# Mutations in an antibody Fv modelled against the MTTase N-terminal domain

The target is the MTTase N-terminal domain of Ehrlichia chaffeensis tRNA-2-methylthio-N(6)-dimethylallyladenosine synthase: QGLYIKSYGCQMNVYDSLIMENIIKPLGFTVVNEPSEANIVILNTCHIREKASEKLYSELGKMRKIQETKDLTIVVAGCVAQAEGEQIFARAPFVDIVVGPQSIHTLPELIIKARR

The starting Fv is: VH: QVQLTESGPGLVAPSQSLSITCTVSGFSLTRSSVHWVRQPPGKGLEWLVVIWSRGDTDYNSALKSRLSISKDNSKSQVFLKMNSLQTDDTAMYYCARGGTFDYWGQGTTLTVSS VL: DIELTQSPATLSVTPGDSVSLSCRASQSVENHLHWYQQKSHESPRLLIKYAKTLASGIPSRFSGSGSGTDFTLSINSVETEDFGMYFCQQDESNAYTFGGGTKLEIK

Binder residues carry H: (heavy chain) or L: (light chain) and are numbered sequentially along each chain; unprefixed residues belong to the target. The site centres on helical Glu59, Lys62, Arg64, Lys65, Ile66, Glu68 and Thr69. Around them lie helical Ser36, strand residue Lys6, and loop residues Glu34, Pro93 and Phe94.

All structures and binding outcomes here come from computation, not measurement. Each design is built on and compared with the current lead, initially the starting Fv.

## 1. H:p.Trp52Leu/L:p.Tyr50Gln

H:Trp52 in CDR-H2 packs against Arg64, Lys65 and Glu68, and L:Tyr50 in CDR-L2 against Ser36 and Ile66. The design is expected to be a weaker binder. It has no reliable pose. Losing two broad aromatic surfaces may reduce packing, though their effects cannot be separated.

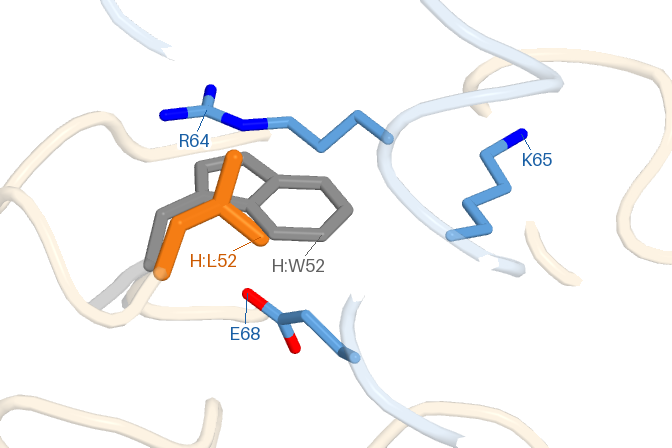
H:p.Trp52Leu is overlaid on the earlier pose near Arg64, Lys65 and Glu68, with the old side chain gray, the new one orange and target residues blue. These views use one predicted model apiece and draw its polar contacts as dashes; only those that persist from model to model count as bonds in the text.

## 2. L:p.Tyr96Arg

L:Tyr96 in CDR-L3 lies against Lys65. With arginine, the Fv is expected to be a weaker binder. Its placement is uncertain, but a positive charge beside lysine is plausibly unfavorable.

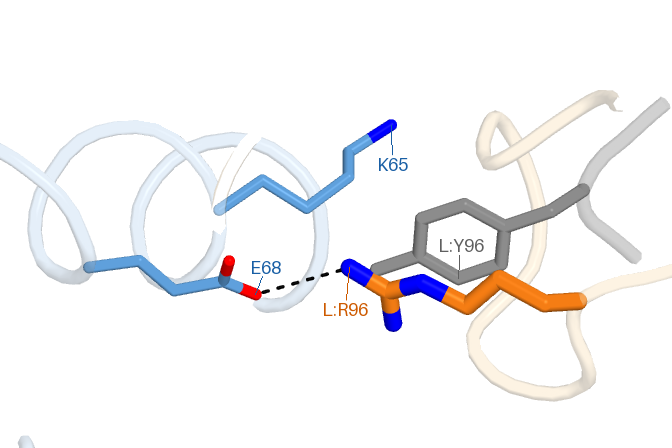
L:p.Tyr96Arg is shown with Lys65 and Glu68.

## 3. L:p.Ser93His

L:Ser93 in CDR-L3 makes a backbone hydrogen bond to Lys65. A weaker binder is expected from this mutation. No dependable pose emerges; the bulkier ring may disturb the loop that presents that backbone.

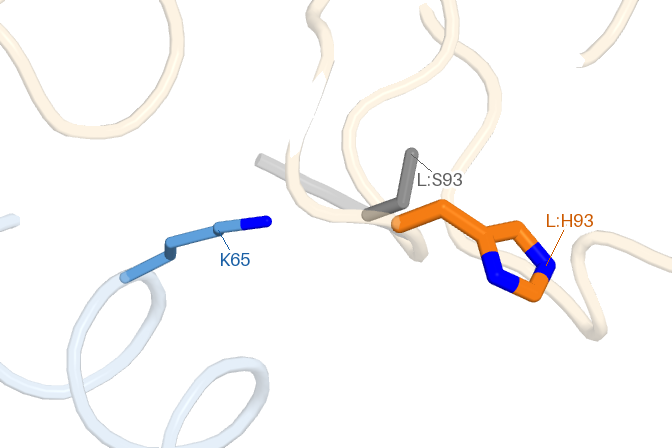
L:p.Ser93His is overlaid on the earlier pose beside Lys65.

## 4. H:p.Arg54Val

H:Arg54 in CDR-H2 only grazes Arg64 and Pro93. The valine design is expected to bind more weakly. Its pose is unresolved, and a short, branched side chain may simply lack the reach needed here.

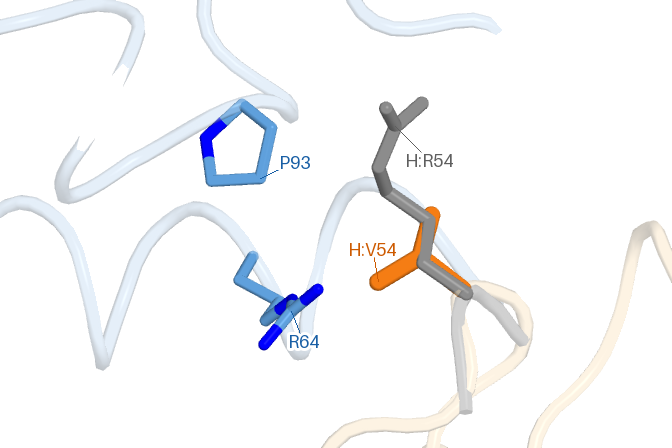
H:p.Arg54Val is overlaid on the earlier pose near Arg64 and Pro93.

## 5. H:p.Asp56Phe

H:Asp56 in CDR-H2 forms a salt bridge with Arg64. Phenylalanine is expected to make the Fv a weaker binder. The complex cannot be modelled with confidence, but removal of the charge pair is a likely cause.

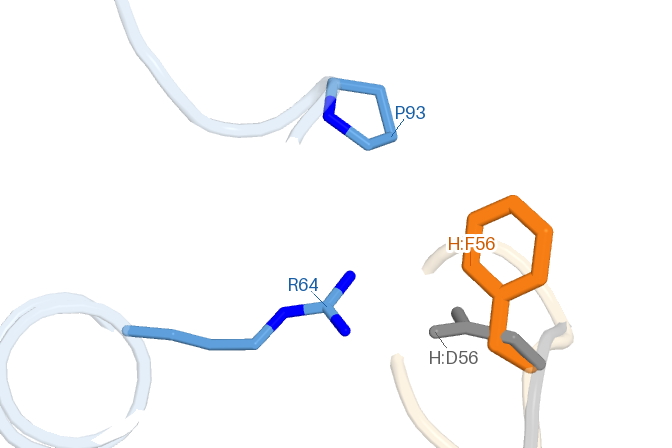
H:p.Asp56Phe is overlaid on the earlier pose near Arg64 and Pro93.

## 6. L:p.Glu92Tyr

L:Glu92 in CDR-L3 packs against Lys62 and forms a salt bridge with it. This design is expected to be a stronger binder and becomes the current lead. Tyrosine keeps the packing and replaces the salt bridge with a hydrogen bond. Its ring probably covers the lysine's hydrocarbon stem better, while L:Glu30 can still supply a negative charge.

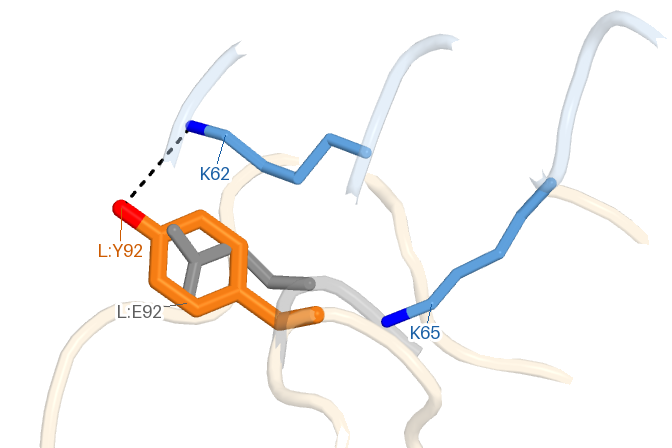
L:p.Glu92Tyr is shown with Lys62 and Lys65.

## 7. H:p.Gly98Glu/L:p.Tyr96Asn

H:Gly98 in CDR-H3 makes marginal contact with Glu68, and L:Tyr96 packs against Lys65. The pair is expected to yield a much weaker binder. With no trustworthy pose, repulsion from Glu68 and loss of the ring beside Lys65 are both possible causes.

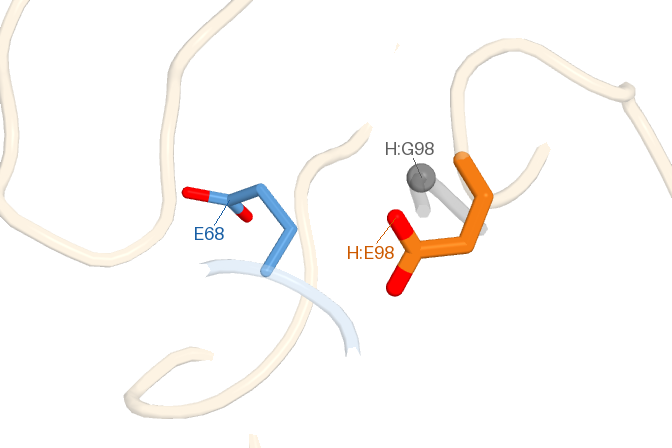
H:p.Gly98Glu is shown with Glu68.

## 8. H:p.Asp56Pro/H:p.Thr100Ile

H:Asp56 pairs with Arg64, while H:Thr100 in CDR-H3 just brushes Thr69. A much weaker binder is expected. The design does not dock convincingly. Proline removes the charge and constrains the backbone, either of which could matter, but isoleucine's share is unknown.

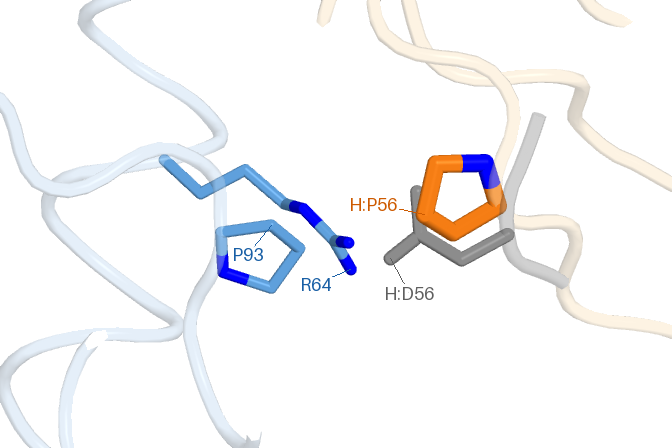
H:p.Asp56Pro is shown with Arg64 and Pro93.

## 9. L:p.Tyr50Val

In the current lead, L:Tyr50 rests on Ile66. The valine design is expected to be a far weaker binder. Its pose is uncertain. Valine is hydrophobic but probably too short to replace the ring, a reading consistent with the glutamine in design 1.

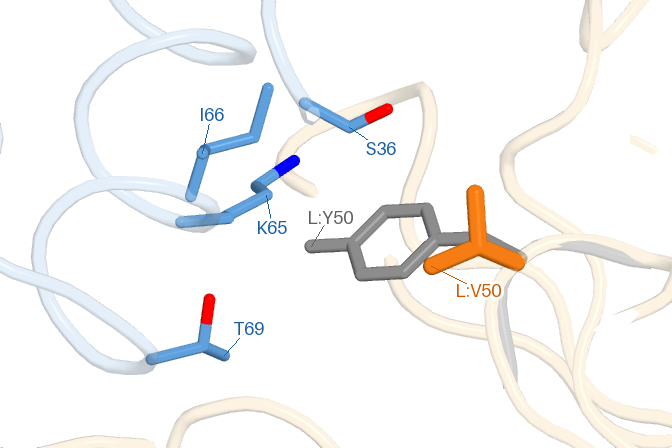
L:p.Tyr50Val is overlaid on the earlier pose near Ser36, Lys65, Ile66 and Thr69.

## 10. H:p.Arg54Tyr/L:p.Ser93Gly

H:Arg54 now packs against Pro93 and Phe94 and hydrogen-bonds to the Pro93 backbone; L:Ser93 bonds to Lys65 through its own backbone. Expected to be a stronger binder, this design becomes the current lead with both mutations.

H:Tyr54 keeps the packing without the hydrogen bond, and L:Gly93 keeps the backbone bond. Elsewhere, H:Thr100 settles against Thr69, L:Glu30 is no longer close to the like-charged Glu59, and L:Asn94 loses its hydrogen bond to Lys65. An aromatic ring plausibly suits the nonpolar Pro93 and Phe94, but this design alone cannot assign credit.

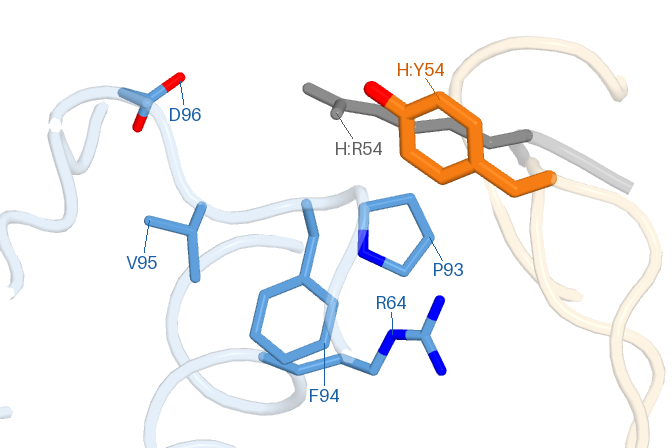
H:p.Arg54Tyr is shown with Arg64, Pro93, Phe94, Val95 and Asp96.

## 11. H:p.Tyr54Phe

H:Tyr54 packs against Pro93 and Phe94. Without its hydroxyl, the Fv is expected to be a much weaker binder. Phenylalanine touches the same two residues, so the contacts do not explain the drop.

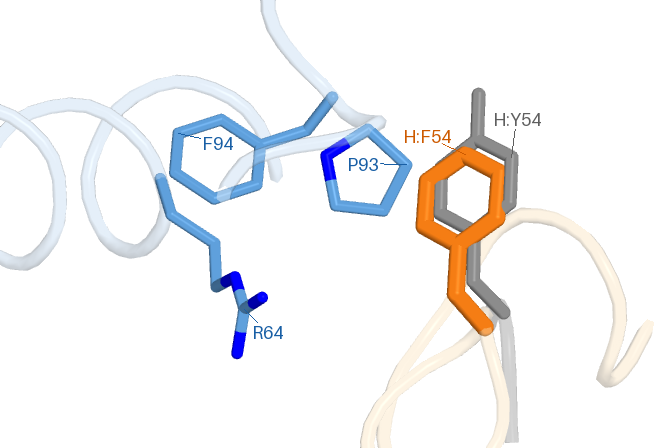
H:p.Tyr54Phe is shown with Arg64, Pro93 and Phe94.

## 12. L:p.Asn94Gly

L:Asn94 in CDR-L3 has only slight contact with Lys65 in the current lead. The mutation is expected to produce a far weaker binder. No reliable pose is found. So small a contact hardly explains this; a second consecutive glycine may leave the loop too flexible.

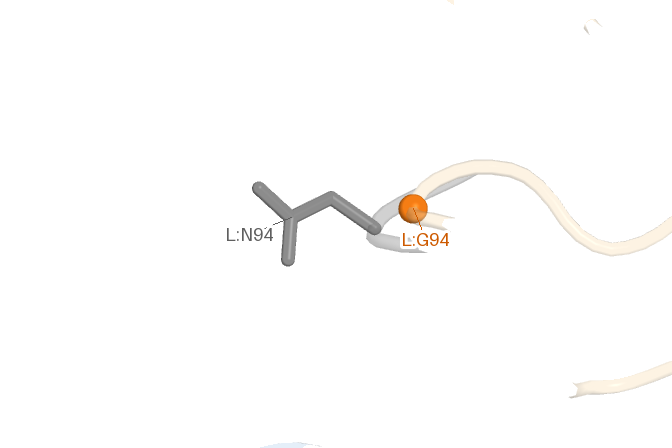
L:p.Asn94Gly is shown with no target residue close enough to draw.

## 13. H:p.Tyr54Arg/L:p.Tyr92Glu

H:Tyr54 lies on Pro93 and Phe94, while L:Tyr92 packs against and hydrogen-bonds to Lys62. Restoring both starting residues is expected to give a much weaker binder.

The pose shifts. H:Arg54 bonds to the Phe94 backbone and forms a salt bridge with Asp96, while L:Glu92 packs against Lys62 and regains its salt bridge. H:Ser53 gains hydrogen bonds to Glu68 and H:Asp56 meets Pro93, but H:Ser33 and H:Gly99 each lose a bond to Glu68, and H:Thr100 leaves Thr69. The added charge pairs apparently cannot compensate for the lost rings and altered fit.

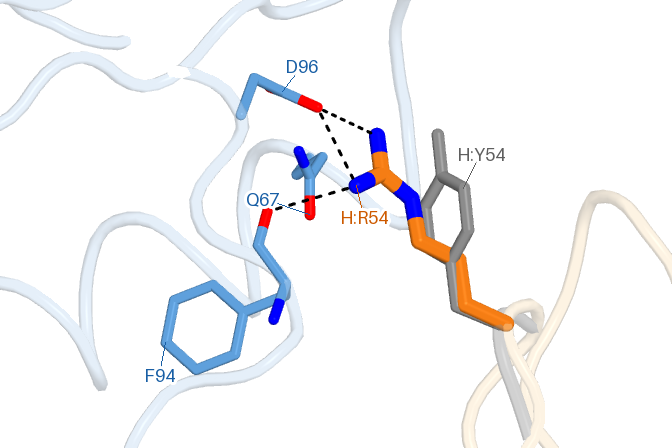
H:p.Tyr54Arg is shown with Gln67, Phe94 and Asp96, the old binder overlaid on the new pose.

## 14. L:p.Gly93Ser

L:Gly93 makes a backbone hydrogen bond to Lys65. With serine restored, the design is expected to be a stronger binder and becomes the current lead.

The backbone bond persists, L:Asn94 again bonds to Lys65, and H:Tyr54 gains a hydrogen bond to the Pro93 backbone. However, L:Tyr92 loses its bond to Lys62, and L:Glu30 is again near Glu59. Serine may steady the loop without histidine's bulk. This design differs from design 6 only by H:p.Arg54Tyr, so that mutation appears to account for the gain in design 10.

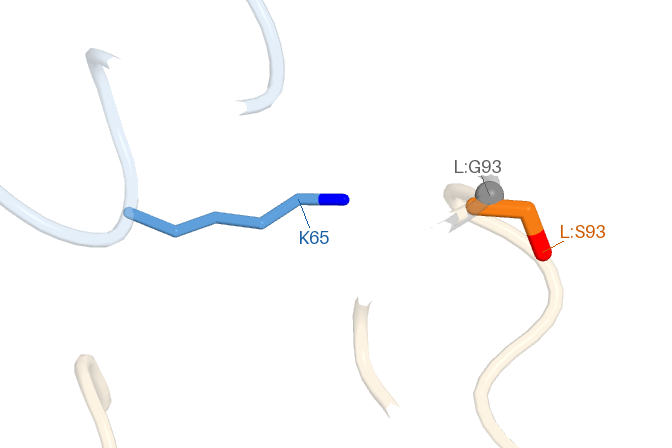
L:p.Gly93Ser is shown with Lys65.

## 15. H:p.Trp52His/L:p.Tyr96Trp

H:Trp52 spans Arg64, Lys65 and Glu68, and L:Tyr96 lies against Lys65. Together, the mutations are expected to make a weaker binder. H:His52 reaches only Arg64, while L:Trp96 keeps the Lys65 contact and L:Tyr92 regains its bond to Lys62. Reduced coverage by histidine is a plausible cause, although neither mutation is tested alone.

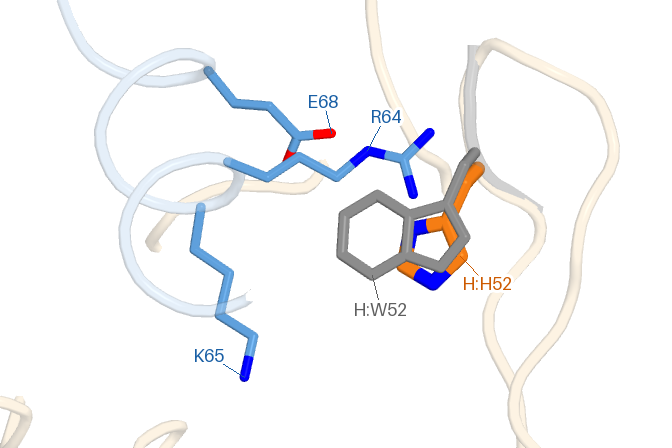
H:p.Trp52His is shown with Arg64, Lys65 and Glu68.

## 16. H:p.Gly98Glu/L:p.His32Gly

H:Gly98 sits at the edge of contact with Glu68, and L:His32 in CDR-L1 packs against Lys62. The result is expected to be a far weaker binder. Its pose is unresolved. As in design 7, glutamate may crowd or repel Glu68, but losing the histidine ring could also be responsible.

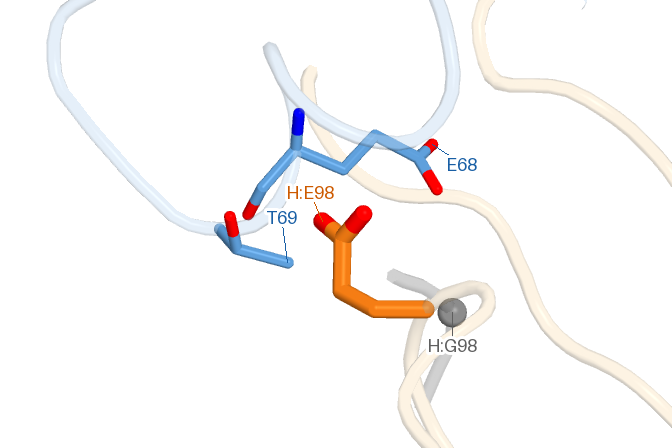
H:p.Gly98Glu is overlaid on the earlier pose near Glu68 and Thr69.

## The final design and what the target wants

Design 14 is the best overall, carrying H:p.Arg54Tyr/L:p.Glu92Tyr. It is expected to be a much stronger binder than the starting Fv, and its interface is modelled with moderate confidence.

Its sequence is: VH: QVQLTESGPGLVAPSQSLSITCTVSGFSLTRSSVHWVRQPPGKGLEWLVVIWSYGDTDYNSALKSRLSISKDNSKSQVFLKMNSLQTDDTAMYYCARGGTFDYWGQGTTLTVSS VL: DIELTQSPATLSVTPGDSVSLSCRASQSVENHLHWYQQKSHESPRLLIKYAKTLASGIPSRFSGSGSGTDFTLSINSVETEDFGMYFCQQDYSNAYTFGGGTKLEIK

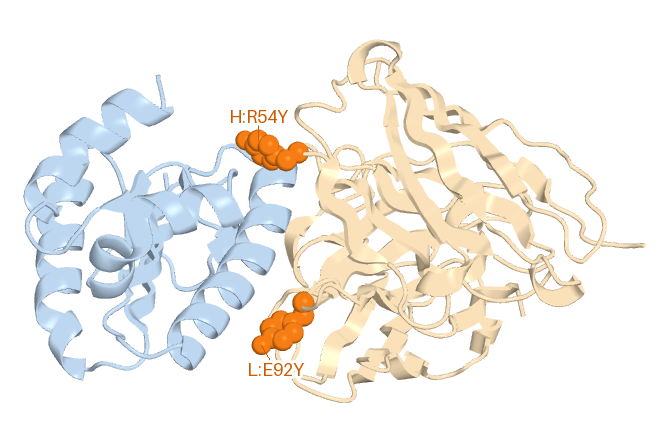
The final complex shows the target in pale blue, the binder in pale orange and the side chains that differ from the start as orange spheres.

The predictions favor aromatic side chains against the long stems of the target's charged residues: H:Trp52 across Arg64, Lys65 and Glu68, L:Tyr92 and L:His32 at Lys62, and L:Tyr96 at Lys65. Nonpolar patches also appear to suit tyrosine, with L:Tyr50 on Ile66 and H:Tyr54 on Pro93 and Phe94, where phenylalanine is a poor substitute.

The favored polar contacts include acidic H:Asp56 opposite Arg64 and hydrogen bonds to Glu68 from H:Ser33 and the H:Gly99 backbone. Lys65 is held by the backbones of L:Asp91 and L:Ser93 and by L:Asn94, with serine preferred at L:93.

The predictions argue against short replacements for the rings, loss of the H:56 charge, arginine at L:96, histidine at L:93 and glycine at L:93 or L:94. Glutamate at H:98 is also suspect, though it is tested only in pairs. At this charged site, well-placed tyrosines can be expected to serve better than extra salt bridges.